Mutating a nanobody against a bacterial transcriptional regulator

The target is the C-terminal part of a bacterial transcriptional regulatory protein: MQGNPVELTPTEYKLLELFLTHPGQVLSRLQLIEKVQGYAFEGYERTVDSHIKNLRKKLGDSYGEPRYIKTVYGVGYKLAGDSCG

The starting nanobody, numbered sequentially rather than by an antibody scheme: QVQLVESGGGLVQAGGSLRLSCAASGSFSYSLAAGWYRQAPGKQRELVATIFVGGGTNYADSVKGRFTISRDNAKNTVYLQMNSLKPEDTAVYYCRHRNPGDHRLVDYWGQGTQVTVSS

Every structure and binding outcome here is a computed prediction, not a measurement.

The first mutant changes the nanobody's CDR3 loop: P to L at position 100 and D to T at 107. P100 rests against the target's Y13 and L20, while D107 forms a backbone hydrogen bond with target G3. The modelled interface improves, and this becomes the working design. L100 also reaches target L16 and E17, and T107 keeps the bond. Leucine plausibly fills this largely hydrophobic helix face better, though either mutation could contribute.

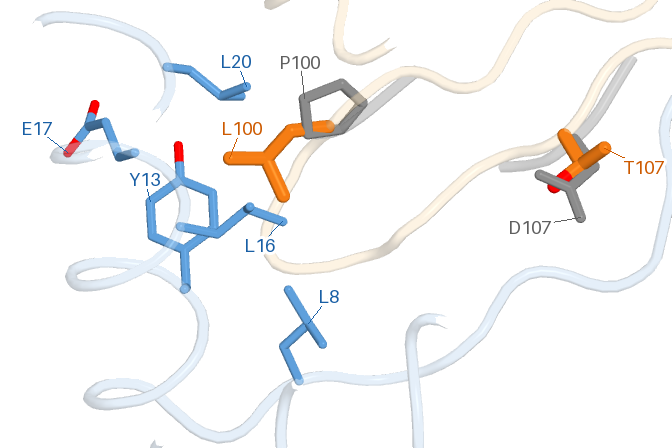
P to L at 100 and D to T at 107 near target Y13, L16, E17 and L20, with old side chains gray, new ones orange and target residues blue. Each close-up shows one of several predicted models, with close polar atoms joined by dashes; the discussion ignores those that don't recur across predictions.

Next come L to I at position 32 in CDR1 and H to L at 103. L32 touches target L20 and Y68; H103 pairs its backbone with target L8 and leans on Y13. This mutant scores above the working design and replaces it. The contact partners are unchanged, leaving the gain unexplained.

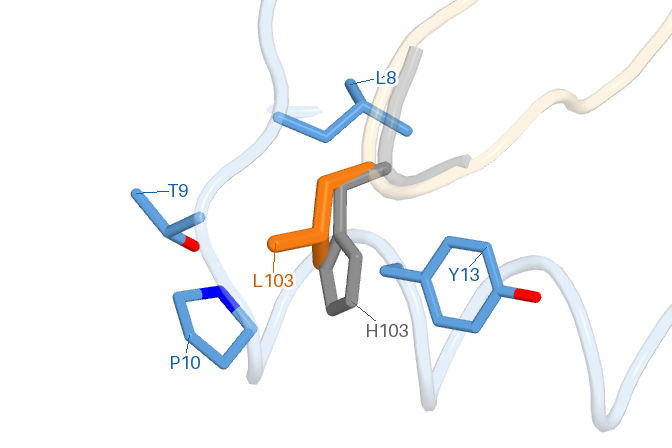
H to L at 103 beside target L8, P10 and Y13.

Y30 now hydrogen-bonds to target E17, and Y108 lies against target Q2. With Y to R at position 30 and Y to S at 108, the nanobody is far less likely to bind, by the model. No reliable placement emerges. Arginine might seem a natural partner for glutamate, but one or both aromatic rings may matter more.

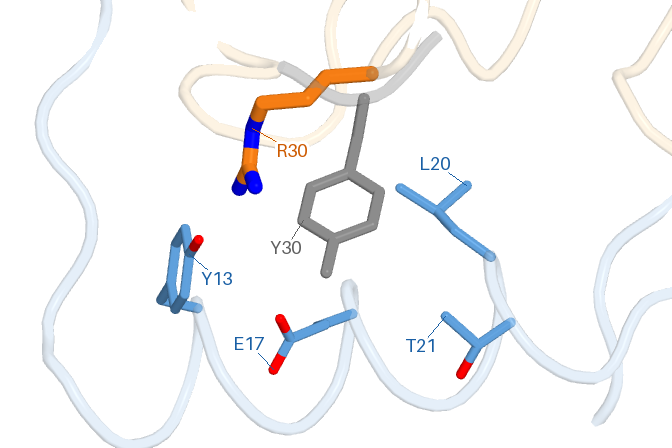
Y to R at 30, overlaid on the earlier pose, near target E17, L20 and T21.

The following mutant carries F to R at position 52 in CDR2 and L to Y at 100. F52 covers target P66, Y68, A80 and G81, while L100 sits on the helix. It scores far below the working design. R52 bonds to the target's R67 backbone but leaves P66, A80 and G81, and both Y100 and Y30 are out of contact with target E17. Lost packing at either site could be responsible.

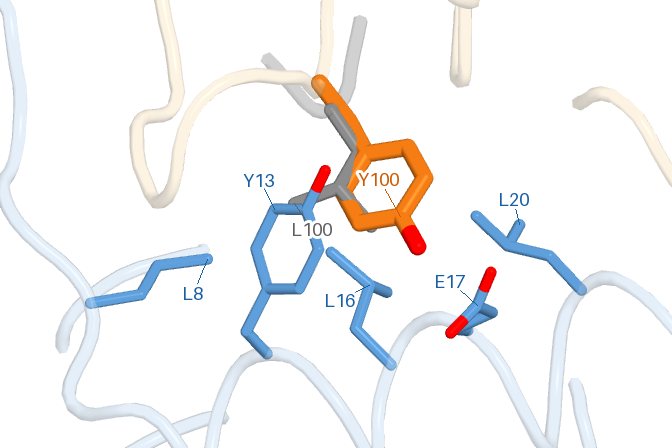
L to Y at 100 against target Y13, L16 and L20.

R to I at position 104 and T to S at 107 alter residues that touch target P5 and bond to target G3, respectively. The score hardly moves, so the working design stays. I104 spreads across target P5, V6 and E7 without evident benefit. S107 retains the G3 bond, which uses only backbone atoms.

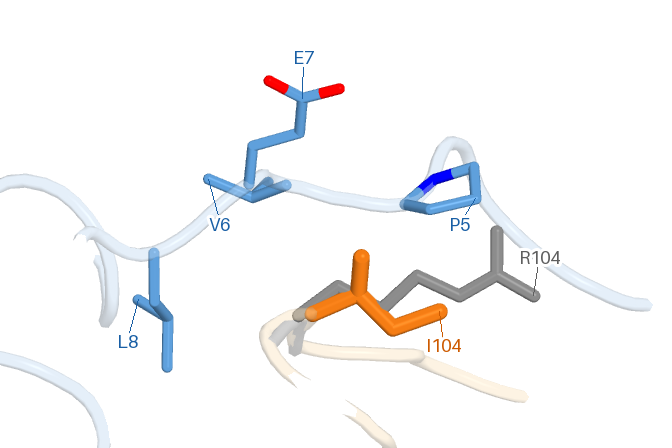
R to I at 104 alongside target P5, V6 and E7.

G55 in CDR2 has no lasting contact, whereas R104 meets target P5. Together, G to L at position 55 and R to K at 104 are predicted to impair binding. L55 reaches target L79, A80 and G81, and K104 moves to E7, but the nanobody's I32 and L100 lose contacts. New packing may come at the expense of the existing fit.

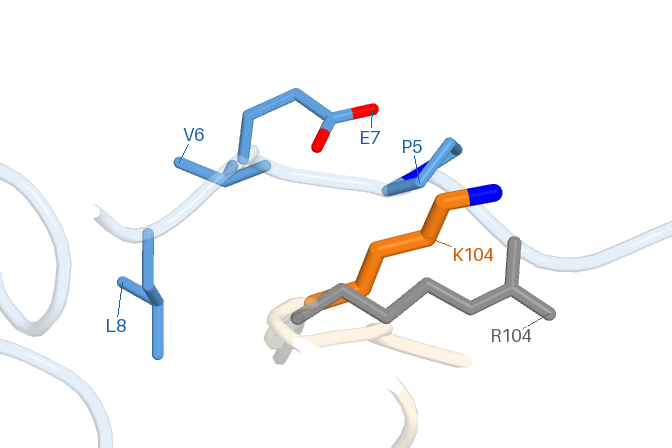
R to K at 104 near target P5 and E7.

Now take S to D at position 31, which grazes target L20, with F to D at 52, whose ring lies over target Y68 and its neighbors. The modelled interface deteriorates sharply. D31 finds no stable partner, and D52 trades all the ring's packing for a hydrogen bond to the target's G81 backbone. As with arginine, a charge seems a poor substitute for phenylalanine here.

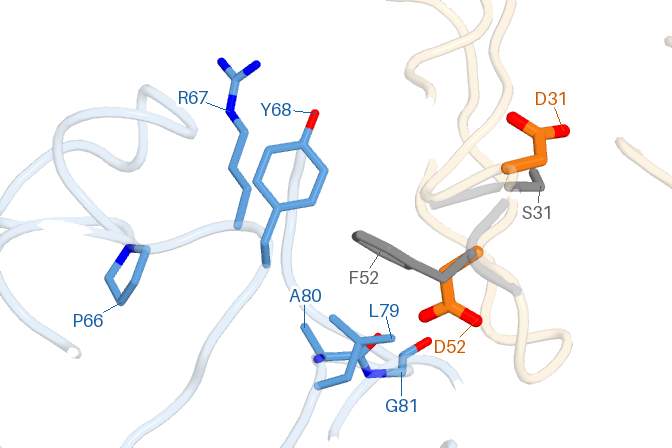
F to D at 52 and S to D at 31, with target P66, Y68, A80 and G81.

G to D at position 101 accompanies T to S at 107. G101 only brushes target Y13, and T107 bonds to target G3. Predicted binding is essentially unchanged, and neither mutation is kept. D101 holds no consistent contact and the G3 bond persists, suggesting that these side chains matter little.

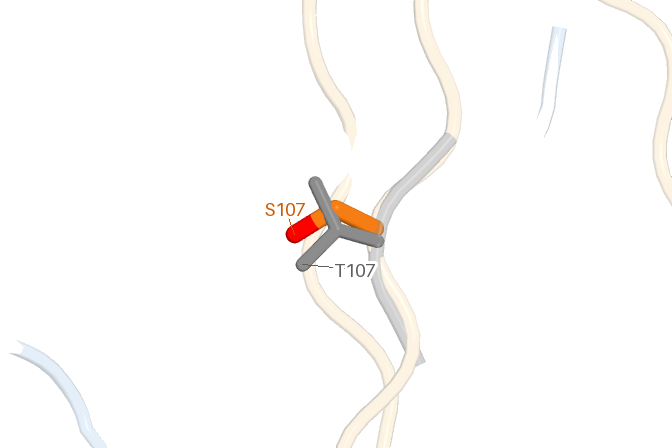
T to S at 107, with no target residue close enough to draw.

Another mutant combines S to A at position 31, at the edge of target L20, and R to S at 104, beside target P5. It scores level with the working design, which stays. A31 still grazes L20, and S104 merely skims the target. The long arginine appears dispensable.

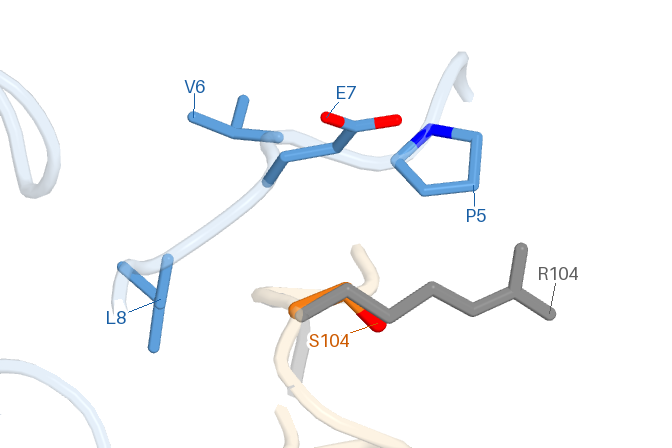
R to S at 104 near target P5, V6 and E7.

G to Y at position 55 and L to W at 100 enlarge a residue with no steady partner and one lying on target Y13, L16, E17 and L20. The result scores below the working design. Y55 touches target P23, L79, A80 and G81 and bonds to L79's backbone, while W100 keeps leucine's partners. However, Y30 loses target E17, as it did with tyrosine at 100. A large ring there may displace it.

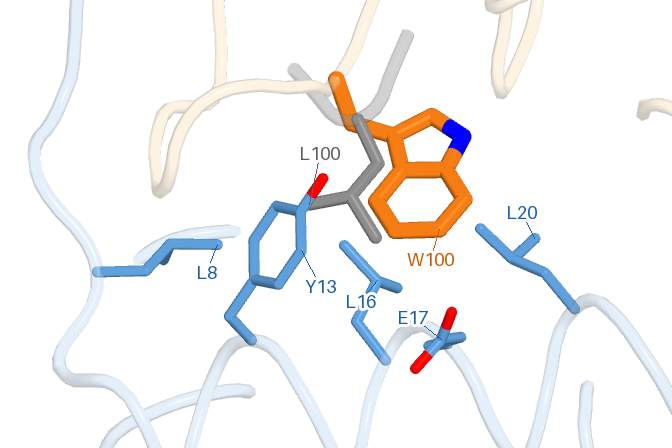
L to W at 100 against target Y13, L16, E17 and L20.

Next are G to S at position 101, barely in reach of target Y13, and L to T at 105. L105 pairs its backbone with target V6 and nestles among V6, L8, K58 and L59. By the model, binding becomes much less likely, and no dependable pose is found. Since 101 tolerated aspartate, the likelier cause is replacing a hydrophobic anchor with shorter, more polar threonine.

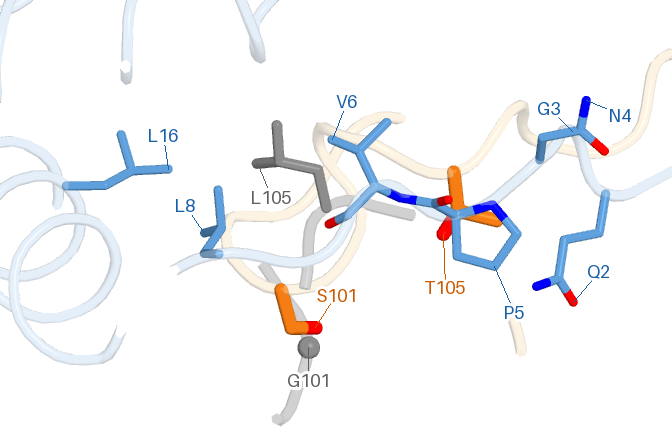
L to T at 105 and G to S at 101, overlaid on the earlier pose, near target V6 and L8.

G56 in CDR2 lightly touches target G81, D82 and S83, and R104 rests on target P5. G to D at position 56 with R to I at 104 leaves the score about where it was. D56 settles against G81 and S83, and I104 again spans P5 to E7. These added contacts seem to offer little, and neither mutation carries forward.

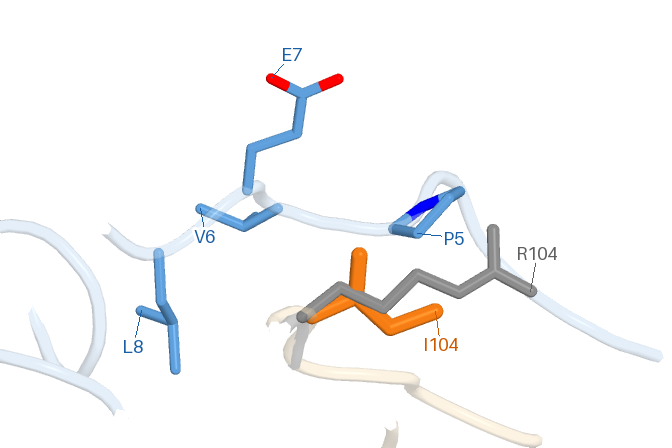
R to I at 104 beside target P5, V6 and E7.

From the same glycine comes G to N at position 56, joined by V to T at 106, which touches target Q2. The pair is predicted to improve binding and becomes the working design. The pose shifts: N56 hydrogen-bonds to the target's R67 backbone, the nanobody's N58 also bonds to R67, and its L47, T50 and F52 leave target P66. T106 stays on Q2. The new bonds plausibly help, although neither mutation is tested alone.

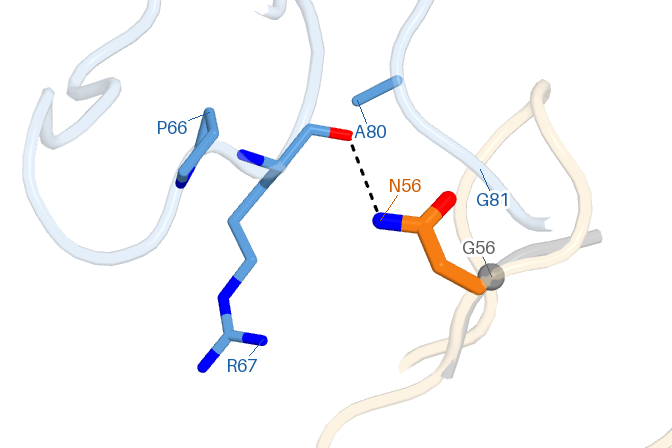
G to N at 56 near target R67 and G81, with the old nanobody overlaid on the new pose.

N to Q at position 99 and D to G at 102 affect a CDR3 residue with no regular contact and one that skims target Y13. This mutant scores below the working design. Neither position gains a partner, so local contacts do not explain the drop. Elsewhere, the nanobody drifts back onto target P66 and loses some packing on R67, Y68 and L79.

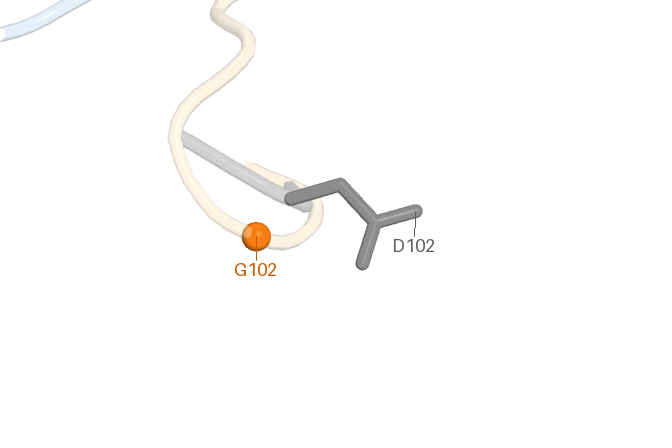
D to G at 102, with no target residue near enough to show.

In CDR2, V53 contacts target L20 and L79, and N58 bonds to target R67. With V to L at position 53 and N to L at 58, the modelled interface deteriorates. The pose moves, L53 scarcely reaches L20, and L58 lies on target P66, A80 and G81, while Y30 loses target E17 and L20. Leucine's side chain cannot make asparagine's hydrogen bond, which may contribute.

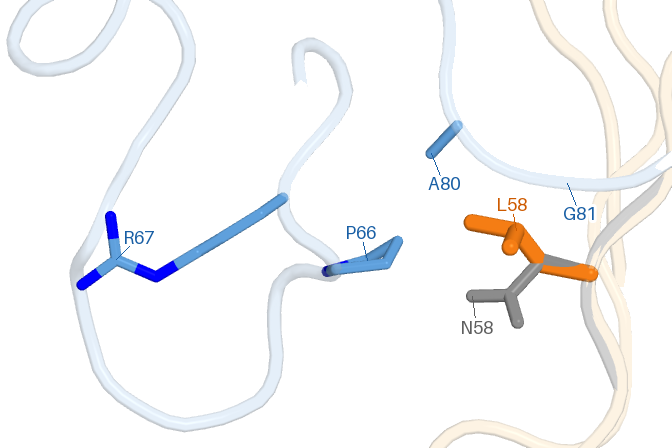
N to L at 58 near target P66, R67, A80 and G81, with the old nanobody overlaid on the new pose.

R98 in CDR3 hydrogen-bonds to target Y68 and the backbone of target K58 and L59, while R104 touches target P5 and E7. R to L at position 98 plus R to I at 104 scores far below the working design. L98 only grazes L59 and Y68, and the CDR2 bonds to R67 vanish. I104 keeps its partners and was tolerated earlier, pointing to the loss of R98's hydrogen bonds.

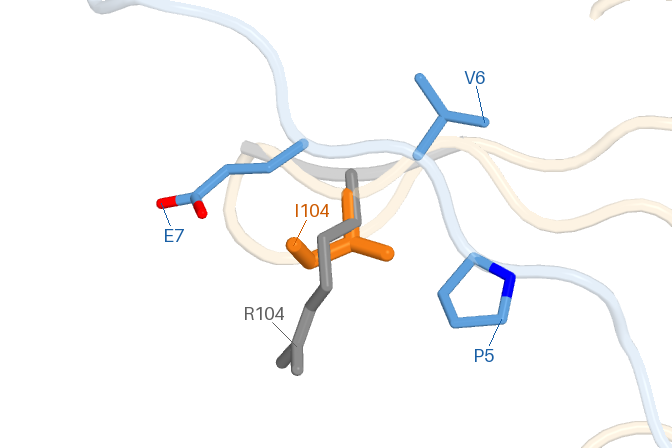
R to I at 104 next to target P5, V6 and E7.

Y to G at position 30 is likewise paired with R to I at 104, still beside target P5 and E7. Y30 bonds to target E17 and covers L20 and T21. The mutant is less likely to bind, by the model. G30 has no lasting contact and the pose shifts, while I104 retains its partners. The tyrosine probably helps hold CDR1 against the helix.

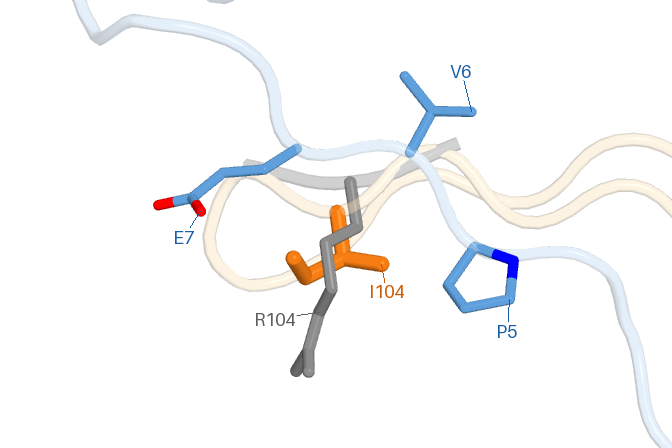
R to I at 104 with target P5, V6 and E7.

The best design overall carries I32, N56, L100, L103, T106 and T107. It scores far above the starting nanobody and has a confidently predicted interface: QVQLVESGGGLVQAGGSLRLSCAASGSFSYSIAAGWYRQAPGKQRELVATIFVGGNTNYADSVKGRFTISRDNAKNTVYLQMNSLKPEDTAVYYCRHRNLGDLRLTTYWGQGTQVTVSS

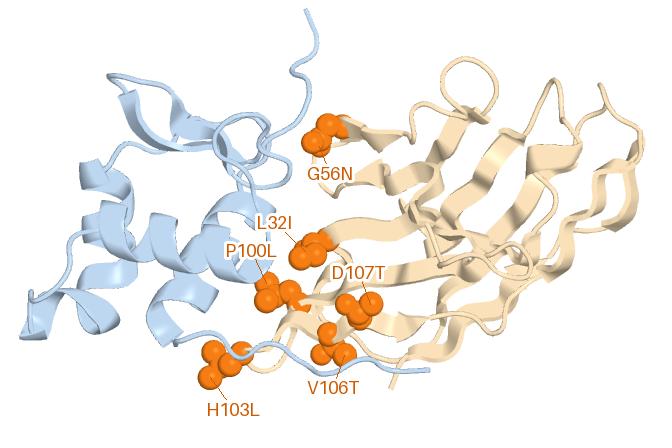
The final complex, with the target pale blue, the nanobody pale orange and side chains that differ from the start as orange spheres.

For this target, the predictions favor a CDR3 whose positions 103, 105, 107 and adjoining framework position 109 pair backbones with target L8, V6, G3 and M1. They favor leucine at 105 against target L8 and L59, leucine at 100 and 103 around target Y13, and arginine at 98 to bond with target K58, L59 and Y68. The other loops do best with tyrosine at 30 by target E17, isoleucine at 32 and valine at 53 on L20, phenylalanine at 52 on Y68, and asparagines at 56 and 58 bonding to R67.

Positions 31, 101, 104 and 107 appear more forgiving. Although mutations were always paired, the predictions argue against charge at 52, bulk at 55, large rings at 100, a small polar residue at 105, and giving up Y30 or R98.